# Fitting a nanobody to a DUF211 domain

The site on this DUF211 domain-containing protein from Thermoprotei poses a mixed chemical problem. Hydrophobic helical side chains lie among acidic, basic and amide groups, so a binder has to cover the greasy surface without stranding the polar atoms around it.

Target sequence: MIKRLVLDVLIPIKGPSIVDIAENLSRVKGVNAVNITVKEVDVETQNIIVVIEGENIDFGETRVLIEELGGVIHSVDQVVAGKKIVEVPREIYEEL

Starting nanobody: EVQLVESGGGLVQAGGSLRLSCVASGIGASVYSLAWYRQPPGNERDWVATITRFGAAYADSVKGRFTVSRDNAKNTLYLQMNSLEPEDTATYYCWDYRNKIWGQGTLVTVSS

A model of the two together, with the target as the first chain:
């Protein structure tokens, strides 16, 4: 039962915007909230971080929709599953 | 394997309308993985419109004038182009995101 996905996604500069992508992803079954942050912009592509929170999120449906909007999932950086969200403890998380 | 054939281009006066079609055929073809792009003379391809299960998205330059739609039974993507301007002159391409293929394109020329 997936509650959070954090995805590193590449999208073309010439294509649907992060606004279009966020609006579409927010309508996926089980999704309660979407945050999209631009990490890096290149000449032809943007690297974005997509955070999706909700209840019983369907990763397959999420992936297909991102692809329809011209995106490519580069990596799945975080998955939270189960009855509640468990955050990364600060002891494991180092500040630099 | 997957083939995309665009049609409906031609010469039209400014203010006129055209409807483009893109027919997807072959094993693995799906209208749901298609989008419209265009390449103006001497320029790079630009995105025009995408349709998802939740609706349509458009480039700012065509919002309110162009409408993307699909016919699942015919496996066909449409682009209704109204209020055409000379700046819309381009070769219009269908792009398949899943199979990573382009159609041959259909030329639209808008005269003043």
């Amino acid at each position: 039962m997936i509650k959070r996905l954090v995805l590193d996604v590449l999208i073309p500069i010439k294509g649907p915007s992060i606004v279009d992508i966020a609006e579409n992803l927010s309508r996926v079954k089980g999704v309660n909230a979407v945050n999209i942050t631009v990490k890096e912009v290149d000449v032809e592509t943007q690297n974005i971080i997509v955070v999706i929170e909700g209840e019983n999120i369907d990763f397959g449906e999420t992936r297909v929709l991102i692809e329809e909007l011209g995106g490519v999932i580069h990596s799945v950086d975080q998955v939270v599953a189960g009855k509640k969200i468990v955050e990364v403890p600060r002891e494991i998380y180092e500040e630099l | 394997e997957v083939q995309l054939v665009e049609s409906g281009g031609g010469l039209v006066q400014a203010g006129g309308s055209l409807r483009l079609s893109c027919v997807a055929s072959g094993i693995g073809a799906s209208v749901y993985s298609l989008a419209w792009y265009r390449q103006p003379p001497g320029n790079e391809r630009d995105w025009v419109a995408t349709i998802t299960r939740f609706g349509a998205a458009y480039a700012d330059s065509v919002k309110g004038r162009f409408t993307v739609s699909r016919d699942n039974a015919k496996n066909t993507l449409y682009l209704q182009m109204n209020s055409l301007e000379p700046e819309d002159t381009a070769t219009y391409y269908c792009w398949d995101y899943r199979n990573k293929i382009w159609g041959q394109g259909t030329l639209v020329t808008v005269s003043s």

Numbering runs sequentially along each chain, without an antibody numbering scheme. All structures and effects on binding described here were predicted computationally, not measured in a laboratory.

In the starting model, the nanobody's framework residues D46 and W47 met the target's K14–P16 loop. In CDR2, T52 hydrogen-bonded to target N24 and touched L65 and L69, R53 formed a salt bridge with E61, F54 lay against N24, R27, V28 and L65, and A57 touched D20. In CDR3, Y97 rested on target E68 and G70. This design was the first baseline, the running best against which mutations were judged.

## CDR2 and CDR3 against the helices

The first design, T52E/R53H/Y97K, was predicted to weaken binding greatly. The model could not place the nanobody reliably, leaving no new contacts to inspect. Plausibly, a carboxylate at 52 was a poor neighbour for the target's leucines, and histidine could not replace arginine's salt bridge, but the three mutations could not be separated.

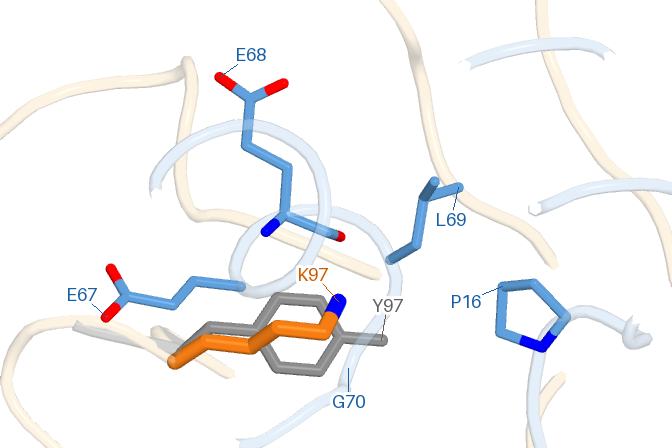
Y97K is overlaid on the earlier design's pose near target E67, E68 and G70, with the old side chain gray, the new one orange and target residues blue. Throughout, dashed lines are the polar contacts of just the one model drawn; the text counts only contacts that most of the models share.

With T52I/R53N/F54R, predicted affinity decreased sharply, again without a dependable pose. The mutations removed the hydroxyl that bonded to target N24 and the charge that paired with E61. They also put an arginine where it might have been repelled by the target's R27.

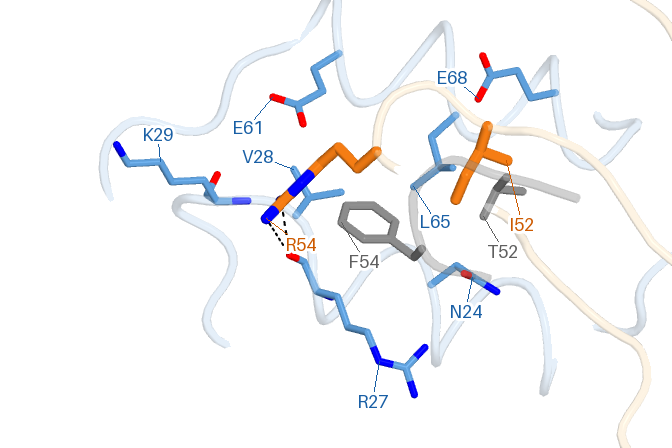
T52I and F54R are shown with target N24, R27, V28 and L65.

T52D/Y97R/K100R brought another large decrease in predicted affinity and an uncertain placement. The nanobody's K100 had made no consistent contact, so suspicion fell more naturally on the other two mutations. Aspartate at 52 may have been costly to shield from water beside target L65 and L69.

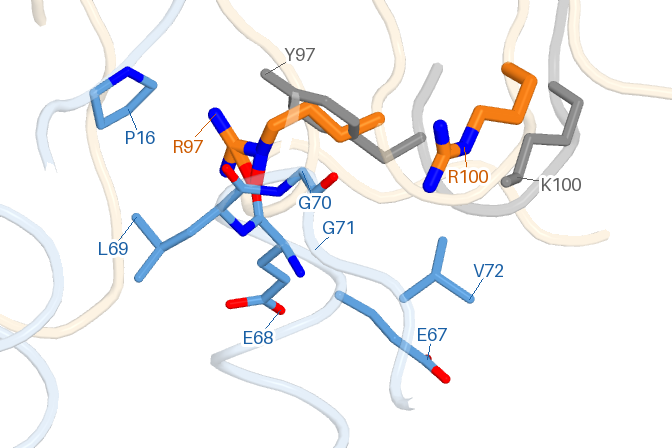
Y97R and K100R appear near target E67, E68, G70 and V72.

For T52Y/F54D/Y97H, the model predicted much weaker binding and settled on no trustworthy complex. Tyrosine demanded far more room than threonine, while aspartate replaced a ring that had covered target V28 and L65. Either might have outweighed any attraction between the new acid and target R27.

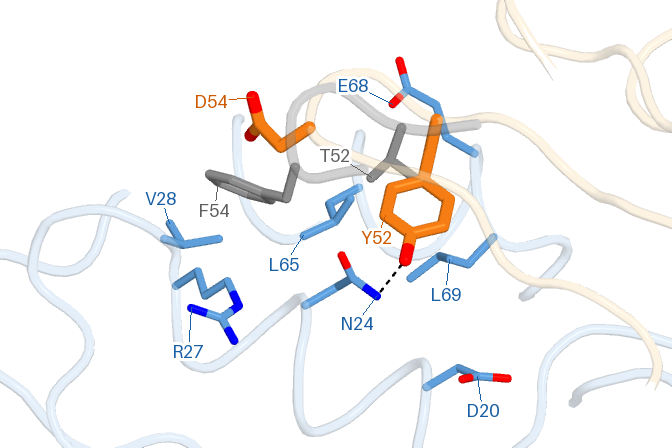
T52Y and F54D are drawn with target N24, R27, L65 and L69.

T52V/F54G/A57I was predicted to weaken binding severely, and its pose was unresolved as well. Valine roughly preserved threonine's shape, but glycine removed the whole side chain at 54, and isoleucine added hydrophobic bulk beside target D20. Lost packing and crowding were both possible explanations.

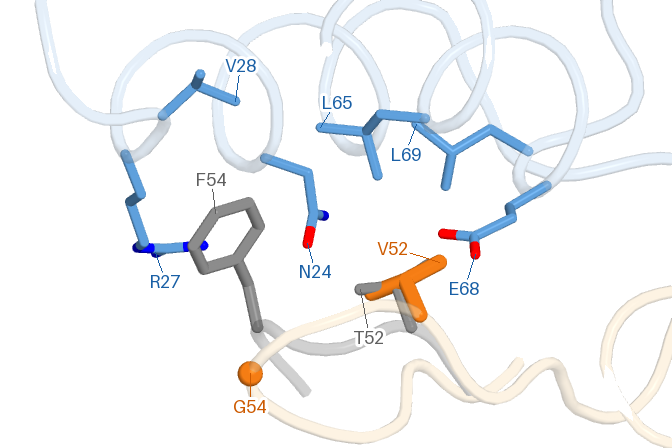
T52V and F54G are shown beside target N24, R27, V28 and L65.

The combination T50V/T52L/R53K left predicted affinity about the same. V50 rested on target P16, which threonine had only grazed. L52 gave up the hydrogen bond to N24 but touched P16, D20, N24 and L69, while K53 kept the E61 salt bridge and bonded to N24 through its backbone. The nanobody's F54 backbone also engaged N24, and its Y37 and R45 bonded to target K14. Threonine's hydroxyl was apparently replaceable in this setting, but the baseline stayed unchanged.

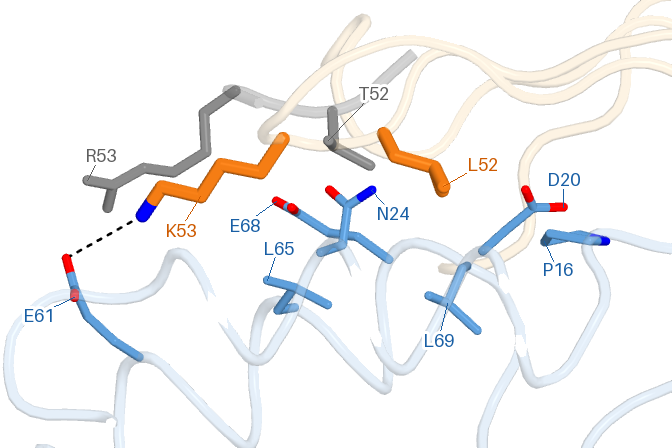
T52L and R53K are seen among target P16, D20, N24, E61 and L69.

F54V/A56T/Y97N was predicted to strengthen binding. The smaller V54 retained contact with target N24, R27 and L65, and the backbones of G55 and T56 gained hydrogen bonds to N24. The nanobody's A57 also reached target P16. N97 exchanged tyrosine's packing for a hydrogen bond to the backbone of target E67, while R53 lost its salt bridge with E61. CDR2 may have settled more comfortably against the helix, although no single mutation could be credited. All three were carried into the new baseline.

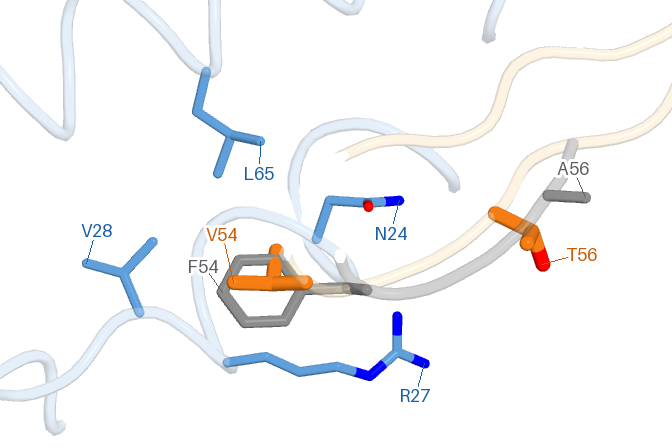
F54V and A56T are shown with target N24, R27, V28 and L65.

## CDR2 and its neighbours around P16 and N24

T50Y alone decreased predicted affinity substantially. Threonine had only brushed target P16 and E68, whereas tyrosine pressed against both and reached L69. The added contacts did not explain the loss. Since valine had been tolerated here in a combination, one reading is that the ring was too large for the space.

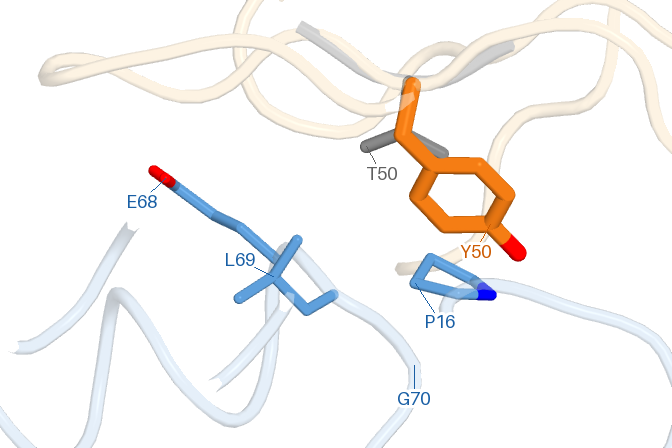
T50Y is drawn beside target P16, E68, L69 and G70.

A large predicted weakening followed T52Y, this time made on its own. The threonine had bonded to target N24 and touched L65 and L69, but the tyrosine variant yielded no credible pose. Because leucine had been accommodated without that hydrogen bond, excess bulk was the likelier cause.

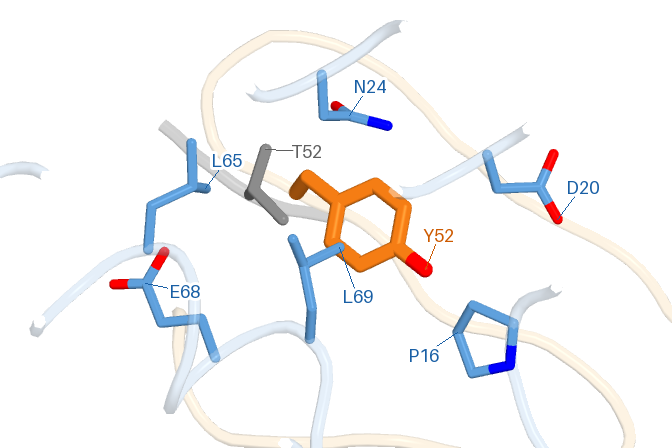
T52Y appears among target P16, D20, N24, L65 and L69.

G55T was predicted to weaken binding. Glycine had offered a backbone hydrogen bond to target N24. Threonine instead laid its side chain against N24 and R27, and the neighbouring T56 lost its own bond to N24. A new contact between nanobody E44 and target K14 did not compensate. Glycine can adopt backbone angles that are difficult for a branched residue, which may have mattered in this loop.

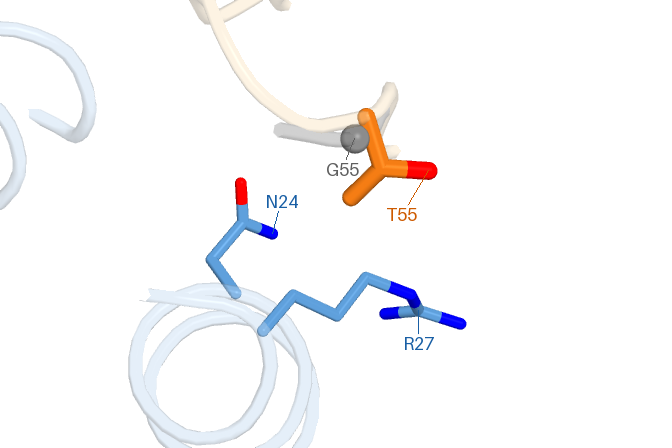
G55T is shown next to target N24 and R27.

Predicted affinity was essentially unchanged by Y32L/T52I/V54I. L32 lost tyrosine's faint contact with target E68, I52 touched N24, L65, E68 and L69, and I54 lay against R27, V28 and L65. Positions 52 and 55 both lost hydrogen bonds to N24, but S33 gained one to target E68 and R53 recovered its E61 salt bridge. These exchanges seemed to balance, and the mutations were not kept.

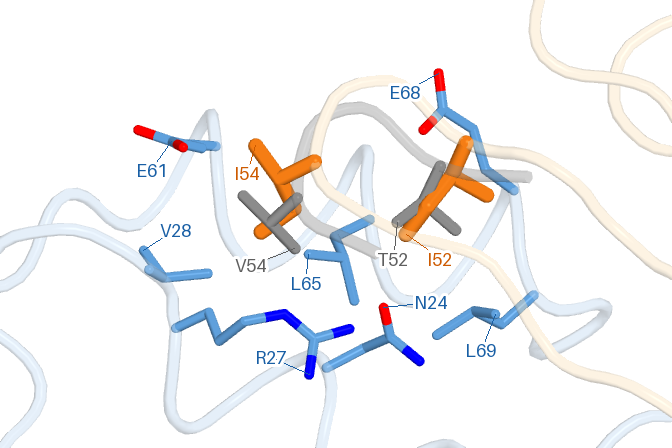
T52I and V54I are drawn with target N24, R27, V28, L65 and L69.

With T52I/T56S/A57S, predicted affinity decreased. S57 gained a hydrogen bond to target D20, but positions 52, 55 and 56 no longer bonded to N24. I52 touched D20, N24 and L69, and both it and V54 lost contact with L65. The nanobody's E44 also lost a salt bridge with target K14, although D46 and W47 gained packing there. Isoleucine at 52 had just been tolerated, so the loss probably reflected the combination, perhaps through poorer coverage of L65.

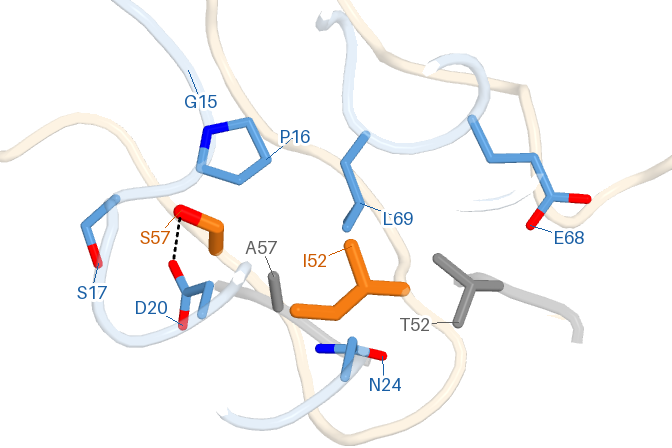
T52I and A57S are seen near target P16, D20, N24 and L69.

## CDR1, CDR2 and the surface around E68

Y32K made no appreciable difference to predicted affinity. Tyrosine had scarcely reached target E68, and lysine formed no lasting contact, though the adjacent S33 now touched that glutamate. An opposite charge nearby was evidently not enough to make a salt bridge. The baseline was retained.

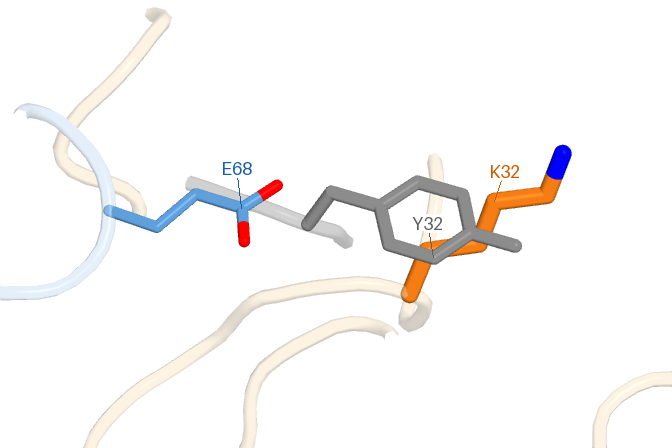
Y32K is shown with target E68.

The model predicted weaker binding for Y32R/G55A/T56I. R32 found no stable partner, A55 touched target R27, and I56 made no steady contact. The backbone bonds from 55 and 56 to N24 disappeared, as did A57's contact with P16, while R53 regained target E61 and S33 touched E68. The result fitted the preference for glycine suggested by G55T, without isolating it.

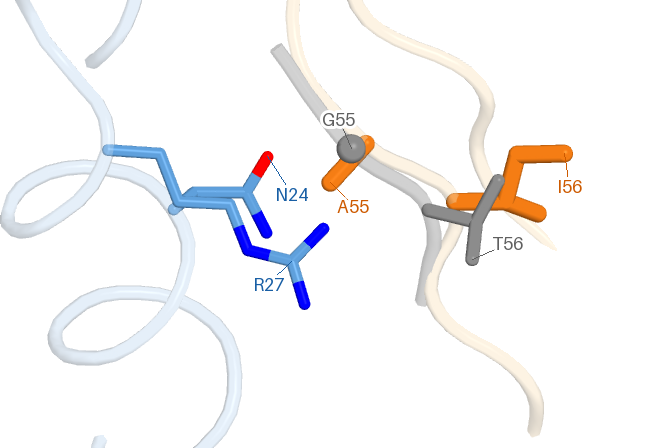
G55A and T56I appear beside target N24 and R27.

V31L/Y32N/A57S increased predicted affinity. Position 31 still made no consistent contact, N32 only skimmed target E68, and S57 touched D20 but no longer P16. The nanobody's Y37 and R45 gained hydrogen bonds to target K14, and S33 met E68. Meanwhile, the bonds from G55 and T56 to N24 and from N97 to E67 were lost, so they were not indispensable. These contacts offered no clear explanation for the gain, and A57S had also appeared in a design predicted to bind more weakly. The three mutations joined the baseline together.

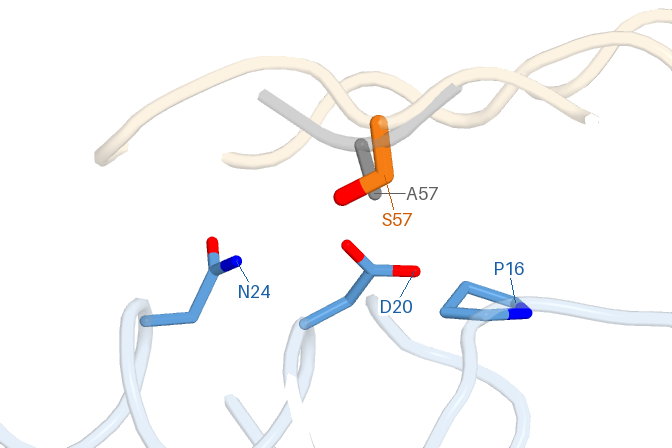
A57S is drawn with target P16, D20 and N24.

S33G was predicted to strengthen binding. Serine had rested against target E68, whereas glycine hardly touched it, and the neighbouring N32 now made firm contact there. Removing the side chain may have relieved crowding or let CDR1 bend into a better position. The mutation was kept.

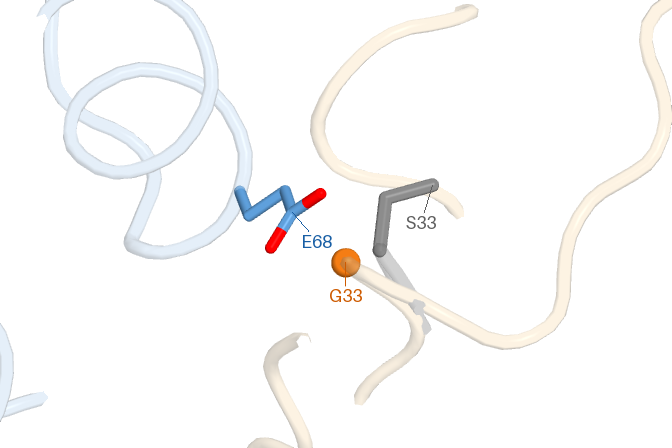
S33G is shown beside target E68.

## What the target wants from a binder

The S33G design was the best overall, with much stronger predicted binding than the start and a confidently modelled interface. It carried V31L/Y32N/S33G/F54V/A56T/A57S/Y97N.

Final nanobody: EVQLVESGGGLVQAGGSLRLSCVASGIGASLNGLAWYRQPPGNERDWVATITRVGTSYADSVKGRFTVSRDNAKNTLYLQMNSLEPEDTATYYCWDNRNKIWGQGTLVTVSS

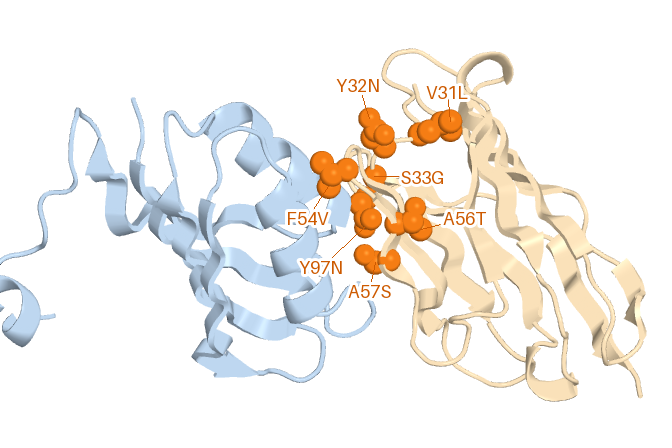
The whole final complex is shown with the target pale blue, the nanobody pale orange and side chains that differ from the start as orange spheres.

In this model, the framework held the target's loop: E44 and D46 formed salt bridges with K14, Y37 and R45 hydrogen-bonded to it, and W47 covered K14 through P16. In CDR2, T50 touched target P16, T52 bonded to N24 while contacting L65, E68 and L69, V54 met N24, R27 and L65, and S57 touched D20 and bonded to N24. Target E68 was surrounded by the nanobody's N32, R53 and N97, with R53 now supplying a salt bridge there. The nanobody's R98 paired with target E67, although it also lay near the like-charged R63.

The predictions favor a binder that offers acidic and aromatic framework residues to the target's K14 loop, and polar or basic partners to E67 and E68. They favor compact, uncharged side chains at binder positions 50 and 52, a modest hydrophobic one at 54, and glycine at 33 and 55. Asparagine at 32 and 97 is supported only in combinations. The clearest things to avoid are tyrosine at 50 or 52 and threonine at 55. Acids at 52, and charge or glycine at 54, are also suspect, though none was tested alone.